# Mutating a nanobody against a BrnT family toxin

The surface that this nanobody covers is built around a β-strand of the target and the loop leading into it, bordered by further strands, loops and helices. It mixes aromatic side chains with many acidic ones. The target is a BrnT family toxin from Bradymonadales, and its sequence may represent one domain of the protein.

Target sequence: MDTGYIWDERKYLMVQEKHGVTFAEVVDVMESEVSMYFEDPQGNPGRDMCVGPTKEGRMLQVIISDEDLPLYRIVTAFPASKEWQDEFKH

Starting nanobody (VHH) sequence: QVQLQESGGGLVQAGGSLTLSCAVSGLTFHRYAMGWFRQAPGKEREFVAAILPIGDRTYYTDSVKGRFTISRDNAKNTVFLQMNSLKPEDTAVYYCAAVRNYRVGLIDLEDLYDYWGQGTQVTVSS

This is the structural model for those sequences.
Amino acid sequence: MDTGYIWDERKYLMVQEKHGVTFAEVVDVMESEVSMYFEDPQGNPGRDMCVGPTKEGRMLQVIISDEDLPLYRIVTAFPASKEWQDEFKH
Amino acid sequence: QVQLQESGGGLVQAGGSLTLSCAVSGLTFHRYAMGWFRQAPGKEREFVAAILPIGDRTYYTDSVKGRFTISRDNAKNTVFLQMNSLKPEDTAVYYCAAVRNYRVGLIDLEDLYDYWGQGTQVTVSS
Repeated sequence: MDTGYIWDERKYLMVQEKHGVTFAEVVDVMESEVSMYFEDPQGNPGRDMCVGPTKEGRMLQVIISDEDLPLYRIVTAFPASKEWQDEFKH
Repeated sequence: QVQLQESGGGLVQAGGSLTLSCAVSGLTFHRYAMGWFRQAPGKEREFVAAILPIGDRTYYTDSVKGRFTISRDNAKNTVFLQMNSLKPEDTAVYYCAAVRNYRVGLIDLEDLYDYWGQGTQVTVSS
């Protein structure tokens, strides 16, 4: 049961340049059996955060939006902070 | 107020089928992971199945794989458990549960879930 993801191309290129995060890595995290899902820490009501590893073990924070359902919009992604990496280990 | 209401329980002969429903109100249903748990007399409540809000990914305890199917209808704010090939060991009170913030690897732990229904009895006669 595949989930559709979309990422604004301009935003994706900015994230890739700044953090080296690829769309494939974000999908790895979104589909991982160990990822965590939380309400967006910034309090945005239509957004959630997924924290988890890529297949290579890189820990990411991924912000998603439900504004384009049934497709999940990737808002941004970046390497997970130490605080969220620590939360993941518990 | 958040409410989870199970329905569809009853008495059924071994080998039979039954569909449980759980109607959910008071929350943004499509953002929640949903689970089914069951408790037989004298036993601890155990995980049966879960469905995630993203990708409708499903998880099952081993004893029900191939016989039970969890599904959801976001338009009706309802989660379902289709139970086929029922056995006397499936006799239990079945509870639905909901959680907003979750770890996928812990979806089978009852302590993860924030909201619970009151349960519906399923009795499978031999």

Every structure and binding outcome described here comes from computation, not experiment. Residues are numbered sequentially along each chain, without an antibody numbering scheme. Each round mutates the incumbent, the best design up to that point, and is judged against it.

## Round 1: leucine in place of Ile54 and valine in place of Arg57

The binder carrying leucine in place of Ile54 and valine in place of Arg57 is predicted to underperform the incumbent. In the incumbent's CDR2, Ile54 rests against the target's Met30, Tyr37 and Tyr72, while Arg57 lies along the target's Glu31 and hydrogen bonds to its backbone. The variant has no reliable pose. Leucine changes the hydrophobic shape and valine lacks arginine's polar reach, but their effects cannot be separated.

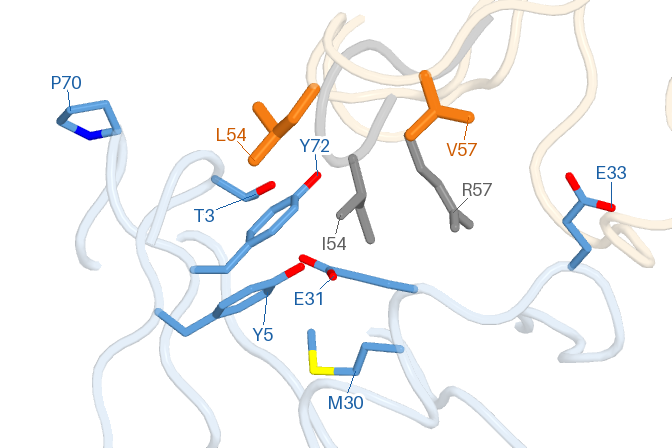
Leucine in place of Ile54 and valine in place of Arg57 near the target's Met30, Glu31 and Tyr72, with old side chains gray, new ones orange and target residues blue. Dashes in these pictures mark polar contacts in a single prediction; a bond that most other predictions lack is treated as absent in the text.

## Round 2: valine in place of Asn101

Valine in place of Asn101 strongly destabilizes the modelled complex. This CDR3 asparagine sits against the target's Phe38 and hydrogen bonds to the backbone of Glu39. Valine's side chain cannot form such a bond, a plausible reason for the loss, although the variant's placement is too uncertain to confirm it.

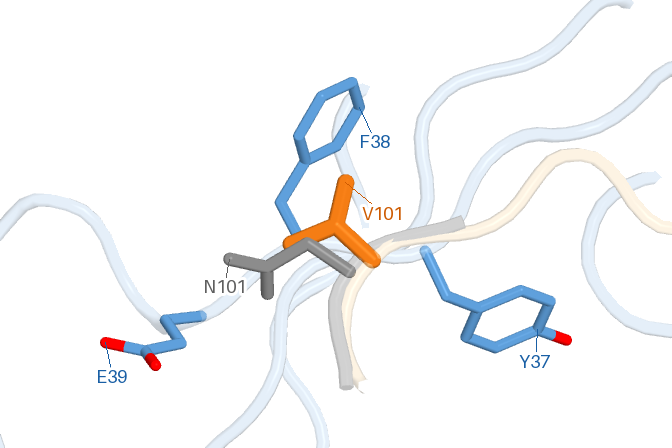
Valine in place of Asn101, with the target's Tyr37, Phe38 and Glu39.

## Round 3: phenylalanine in place of Arg57

With phenylalanine in place of Arg57, the predicted verdict is a severely impaired binder. No dependable pose emerges. An aromatic ring offers bulk, but neither the hydrogen bond to the target's Glu31 backbone nor a positive charge beside that acid. Valine lacks the same features, which suggests that polar chemistry matters here.

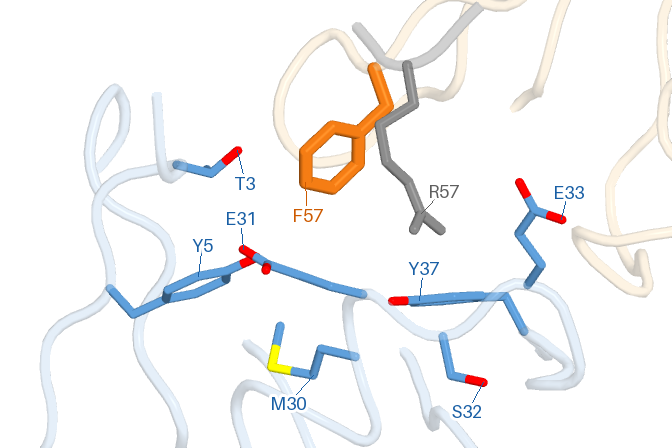
Phenylalanine in place of Arg57, near the target's Met30, Glu31 and Glu33.

## Round 4: tyrosine in place of Asp56

Introducing tyrosine in place of Asp56 leaves predicted affinity about the same. The CDR2 aspartate has no persistent contact with the target, and tyrosine only grazes the target's Thr3. The position seems too peripheral for a larger side chain to help, and the incumbent stays.

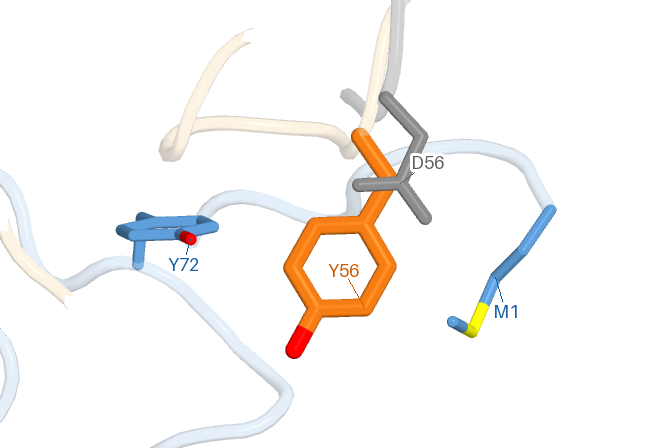
Tyrosine in place of Asp56, with the target's Met1 and Tyr72.

## Round 5: leucine in place of Ile54 and lysine in place of Tyr102

In computed binding, the variant with leucine in place of Ile54 and lysine in place of Tyr102 is greatly impaired. Tyr102, in CDR3, pairs its backbone with that of the target's Tyr37 and also lies against that residue, as Ile54 does. Both mutations therefore alter the packing around Tyr37, and the variant cannot be placed with confidence. Either or both could be responsible.

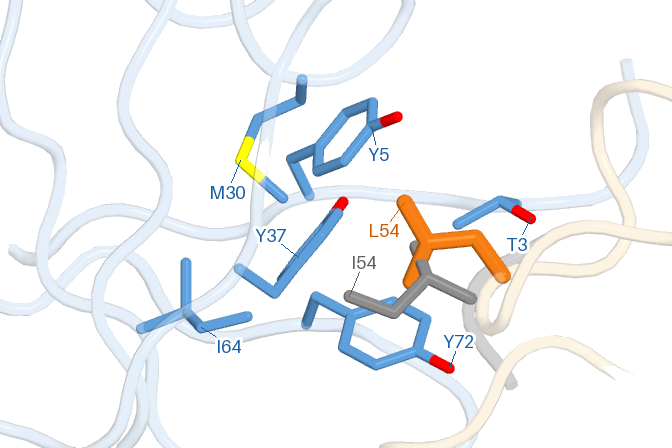
Leucine in place of Ile54, near the target's Met30, Tyr37, Ile64 and Tyr72.

## Round 6: lysine in place of Val104

The binder carrying lysine in place of Val104 is expected to bind less well than the incumbent. This CDR3 valine fits against the target's Glu33 and Tyr37 and shares a backbone hydrogen bond with Ser35. Lysine might seem a natural partner for Glu33, yet it yields no trustworthy pose. A compact, β-branched side chain probably suits this site better than a long, charged one.

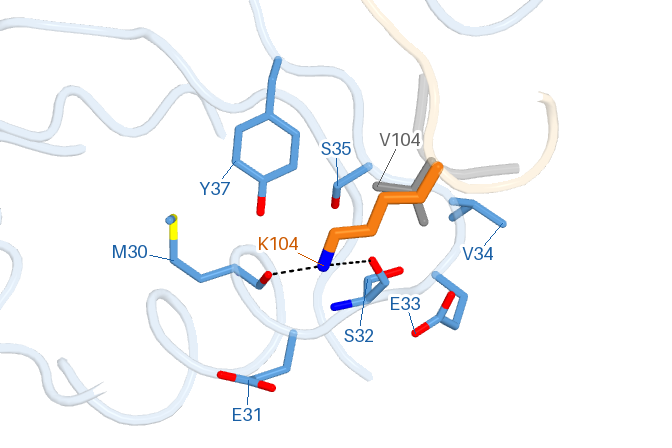
Lysine in place of Val104, with the target's Glu33, Ser35 and Tyr37.

## Round 7: tryptophan in place of Asn101 and lysine in place of Val104

Together, tryptophan in place of Asn101 and lysine in place of Val104 are predicted to destabilize the complex greatly. They replace the side chains that meet the target's Phe38 and Glu39 at one point along CDR3, and Glu33 and Tyr37 at another. The pose is again unresolved. The loss exceeds that with lysine alone, suggesting that tryptophan adds its own penalty.

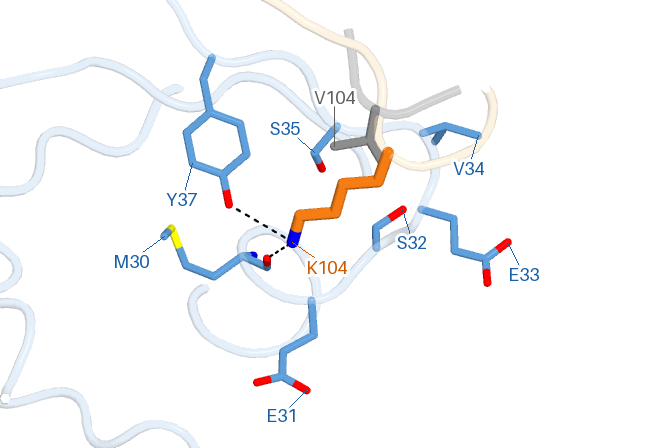
Lysine in place of Val104, near the target's Glu33, Ser35 and Tyr37.

## Round 8: valine in place of Tyr102

For valine in place of Tyr102, the computed verdict is a much weaker binder. Valine could in principle keep the backbone hydrogen bond to the target's Tyr37, but the model finds no convincing arrangement. The likely deficit is the broad aromatic face against Tyr37, which the earlier lysine also lacks.

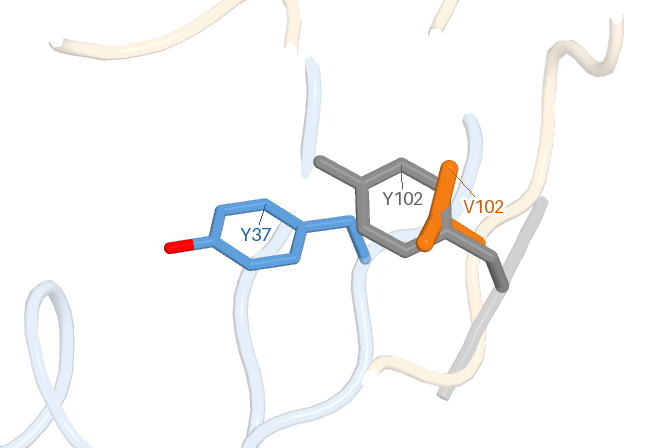
Valine in place of Tyr102, beside the target's Tyr37.

## Round 9: aspartate in place of Leu112

Introducing aspartate in place of Leu112 greatly increases predicted affinity. Neither side chain at this CDR3 position makes lasting contact with the target. Elsewhere, the binder's His30 loses its packing with the target's Leu69, and the binder's Arg103 loses its hydrogen bond to the backbone of Phe88. The contacts do not explain the gain, though an effect on the shape of CDR3 is conceivable. This variant becomes the incumbent.

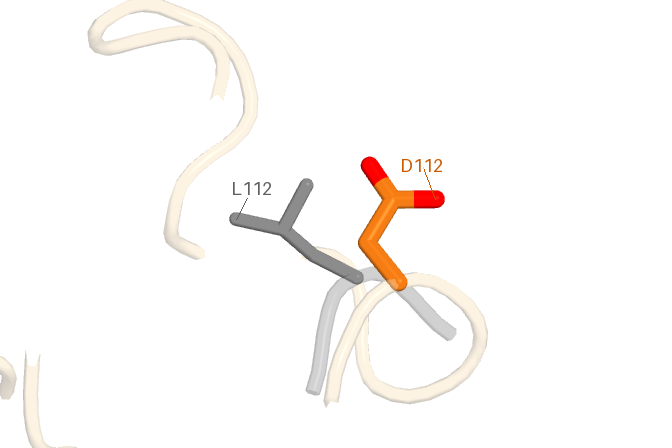
Aspartate in place of Leu112, with no target residue near enough to draw.

## Round 10: tryptophan in place of Asn101

Modelled binding is greatly impaired with tryptophan in place of Asn101, now as the only mutation to the incumbent. Asparagine's contacts with the target's Phe38 and Glu39 give way to an uncertain pose. The indole is probably too large, and poorly shaped to reproduce the amide's hydrogen bond.

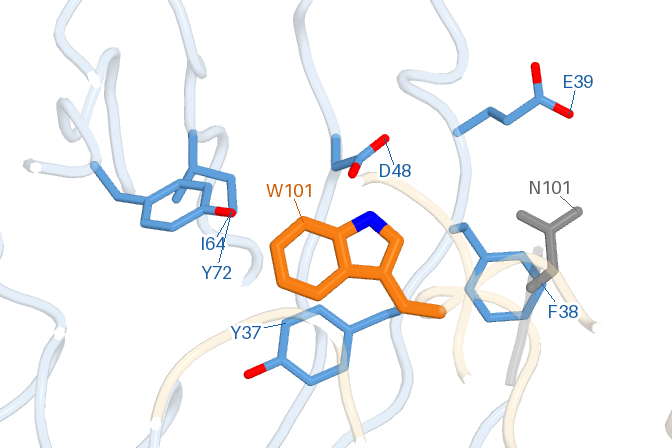
Tryptophan in place of Asn101, laid onto the earlier design's pose, near the target's Tyr37, Phe38 and Glu39.

## Round 11: tyrosine in place of His30 and asparagine in place of Asp108

The binder carrying tyrosine in place of His30 and asparagine in place of Asp108 is predicted to outperform the incumbent. In CDR1, tyrosine keeps histidine's hydrogen bond to the target's Asp66 and adds packing against Asp66 and Leu69. The binder's neighboring Arg31 gains a hydrogen bond to the backbone of the target's Arg47.

Position 108, in CDR3, has no stable target contact before or after, although asparagine removes a negative charge from a binder facing an acidic surface. The larger ring offers the more visible explanation, but neither mutation is tested alone. Both are carried forward.

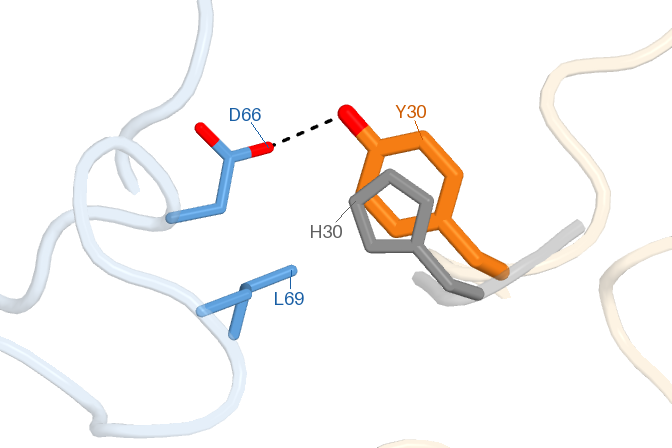
Tyrosine in place of His30, with the target's Asp66 and Leu69.

## Round 12: glutamate in place of Tyr59

Glutamate in place of Tyr59 sharply destabilizes the predicted complex. The CDR2 tyrosine lies against the target's Glu33 and hydrogen bonds to it, whereas glutamate holds no contact. The binder's Arg57 also loses its packing against the target's Glu31. Repulsion between the new carboxylate and these acids is a likely cause.

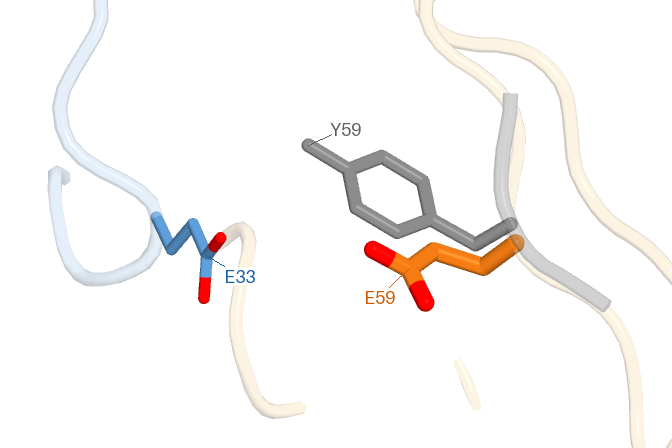
Glutamate in place of Tyr59, with the target's Glu33.

## Round 13: glycine in place of Pro53

With glycine in place of Pro53, the modelled verdict is an impaired binder. The backbone of this CDR2 proline hydrogen bonds to the target's Tyr72, which glycine merely brushes. The binder's Ile54 picks up packing against the target's Asp48 and Ile64, but this does not compensate. Proline's rigidity may hold the loop in position for its hydrogen bond.

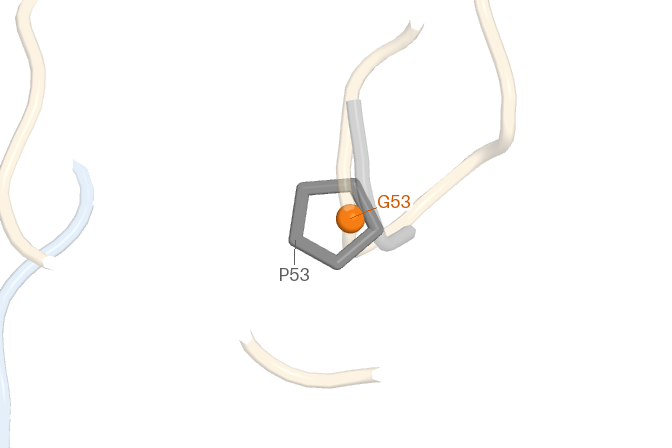
Glycine in place of Pro53, with no target residue close enough to appear.

## Round 14: serine in place of Asn101

Introducing serine in place of Asn101 greatly decreases computed affinity. Serine still touches the target's Phe38, but the hydrogen bond to the Glu39 backbone disappears, as does one between the binder's Arg57 and the backbone of the target's Ser32. Polarity alone seems insufficient. Taken with valine and tryptophan, this result points to a need for asparagine's particular length and amide geometry.

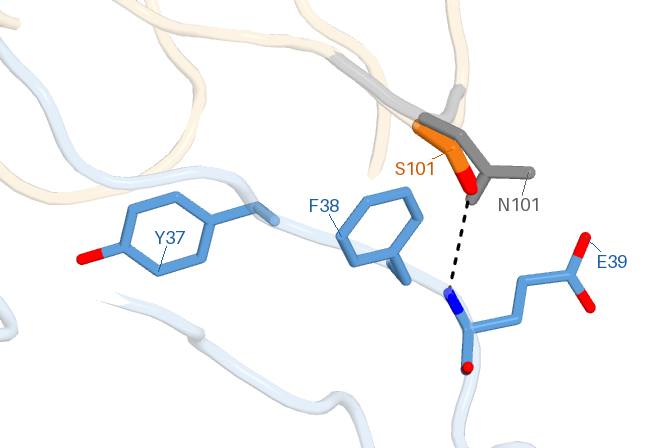
Serine in place of Asn101, with the target's Tyr37, Phe38 and Glu39.

## Round 15: arginine in place of Leu106

Predicted binding improves with arginine in place of Leu106. The CDR3 leucine makes no consistent contact, while arginine reaches the backbone of His90, the last residue of the target sequence, and hydrogen bonds to it. A long hydrogen bond donor apparently extends the interface, and its charge may suit the acidic surface. The variant becomes the incumbent.

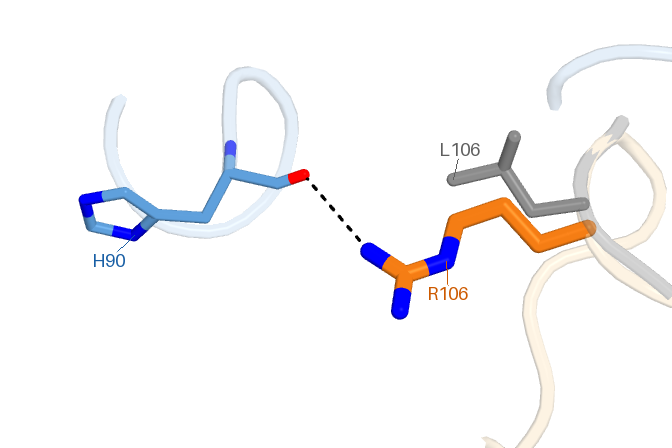
Arginine in place of Leu106, with the target's His90.

## Round 16: asparagine in place of Arg103

The binder carrying asparagine in place of Arg103 is expected to fall short of the incumbent in binding. This CDR3 arginine lies against the target's Met36 and engages Glu87 through a salt bridge and a hydrogen bond to its backbone. Asparagine retains only the Met36 packing, and the binder's Arg106 loses its bond to the target's His90. Length and charge both seem useful for reaching the target's terminal helix.

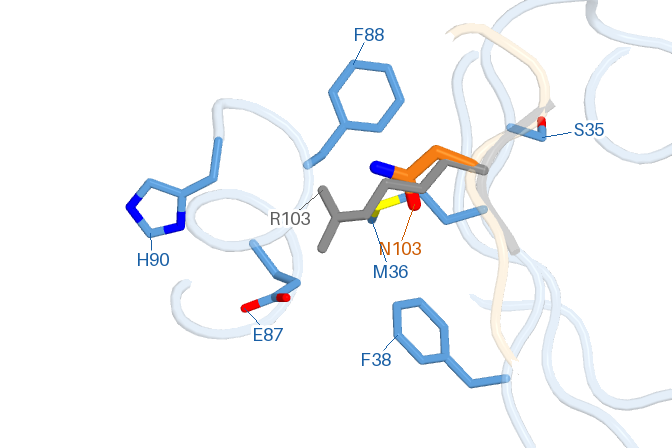
Asparagine in place of Arg103, near the target's Met36, Glu87, Phe88 and His90.

## Round 17: aspartate in place of Gly105

Aspartate in place of Gly105 destabilizes the computed complex. It preserves this CDR3 glycine's backbone hydrogen bond with the target's Glu33 and adds packing against Val34, while the binder's Ile54 regains contact with the target's Met30. However, the binder's Arg103 gives up its salt bridge and hydrogen bond to the target's Glu87, bonding to the Phe88 backbone instead. That exchange, or the added negative charge near Glu33, may outweigh the new packing.

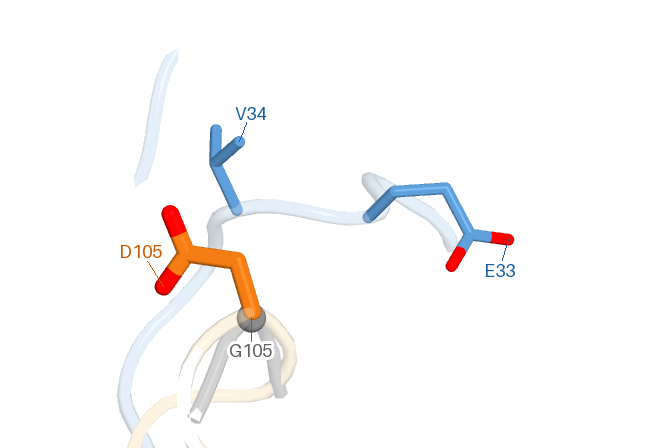
Aspartate in place of Gly105, with the target's Glu33 and Val34.

## Round 18: asparagine in place of Tyr59

For asparagine in place of Tyr59, the predicted verdict is a roughly equivalent binder. Like glutamate, asparagine loses the hydrogen bond and packing with the target's Glu33, yet here the loss carries no evident cost. Those contacts thus appear dispensable, and the glutamate penalty more probably reflects its charge. The incumbent keeps Tyr59.

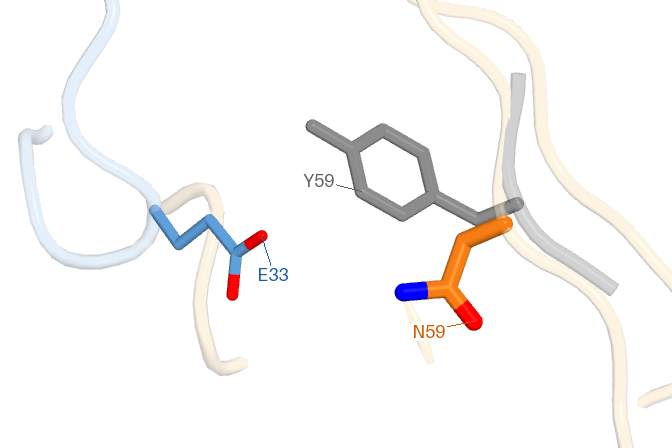
Asparagine in place of Tyr59, with the target's Glu33.

## The resulting design

The best design overall is the incumbent from round 15. It carries tyrosine in place of His30, arginine in place of Leu106, asparagine in place of Asp108 and aspartate in place of Leu112. It is predicted to bind far better than the starting nanobody, with a confidently modelled interface.

Final sequence: QVQLQESGGGLVQAGGSLTLSCAVSGLTFYRYAMGWFRQAPGKEREFVAAILPIGDRTYYTDSVKGRFTISRDNAKNTVFLQMNSLKPEDTAVYYCAAVRNYRVGRINLEDDYDYWGQGTQVTVSS

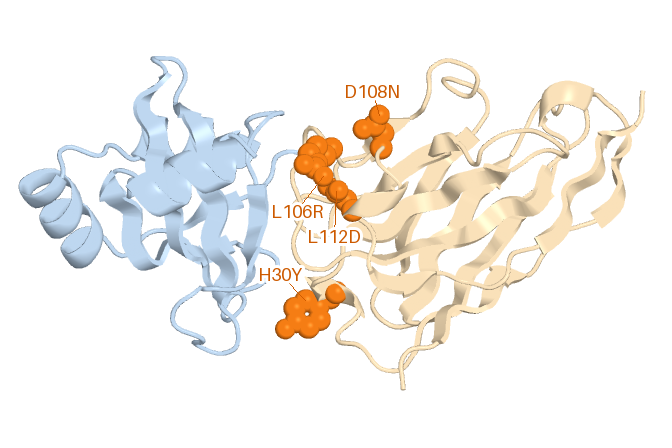
The whole final complex, with the target pale blue, the binder pale orange and the side chains that differ from the start as orange spheres.

## What this target wants from a binder

The predictions favor a CDR3 that pairs its backbone with the target's Glu33, Ser35 and Tyr37. Along this stretch, they favor asparagine at binder position 101 for the target's Glu39 backbone, an aromatic ring at 102 and compact valine at 104 against Tyr37, and glycine at 105. In CDR2, rigid Pro53 is preferred to glycine. Ile54 supplies hydrophobic packing against the target's Tyr37 and Tyr72, though it is never mutated alone.

Around this core, the models favor arginines: at binder position 57 for the target's backbone around Glu31, at 103 for Glu87 and at 106 for His90. The binder's Arg31 and Arg100 form salt bridges with the target's Asp48, and Arg31 also with Asp66, but neither is varied. Tyr30 and Asn108 are favored as a pair, and Asp112 brings a large predicted gain that contacts do not explain.

The predictions argue against acids at binder positions 59 and 105, near the target's Glu33, against hydrophobic replacements for Arg57, and against lysine at 104 or valine at 102. Every replacement tried for Asn101 fares badly. Tyrosine at 56 and asparagine at 59 are tolerated, with no predicted benefit.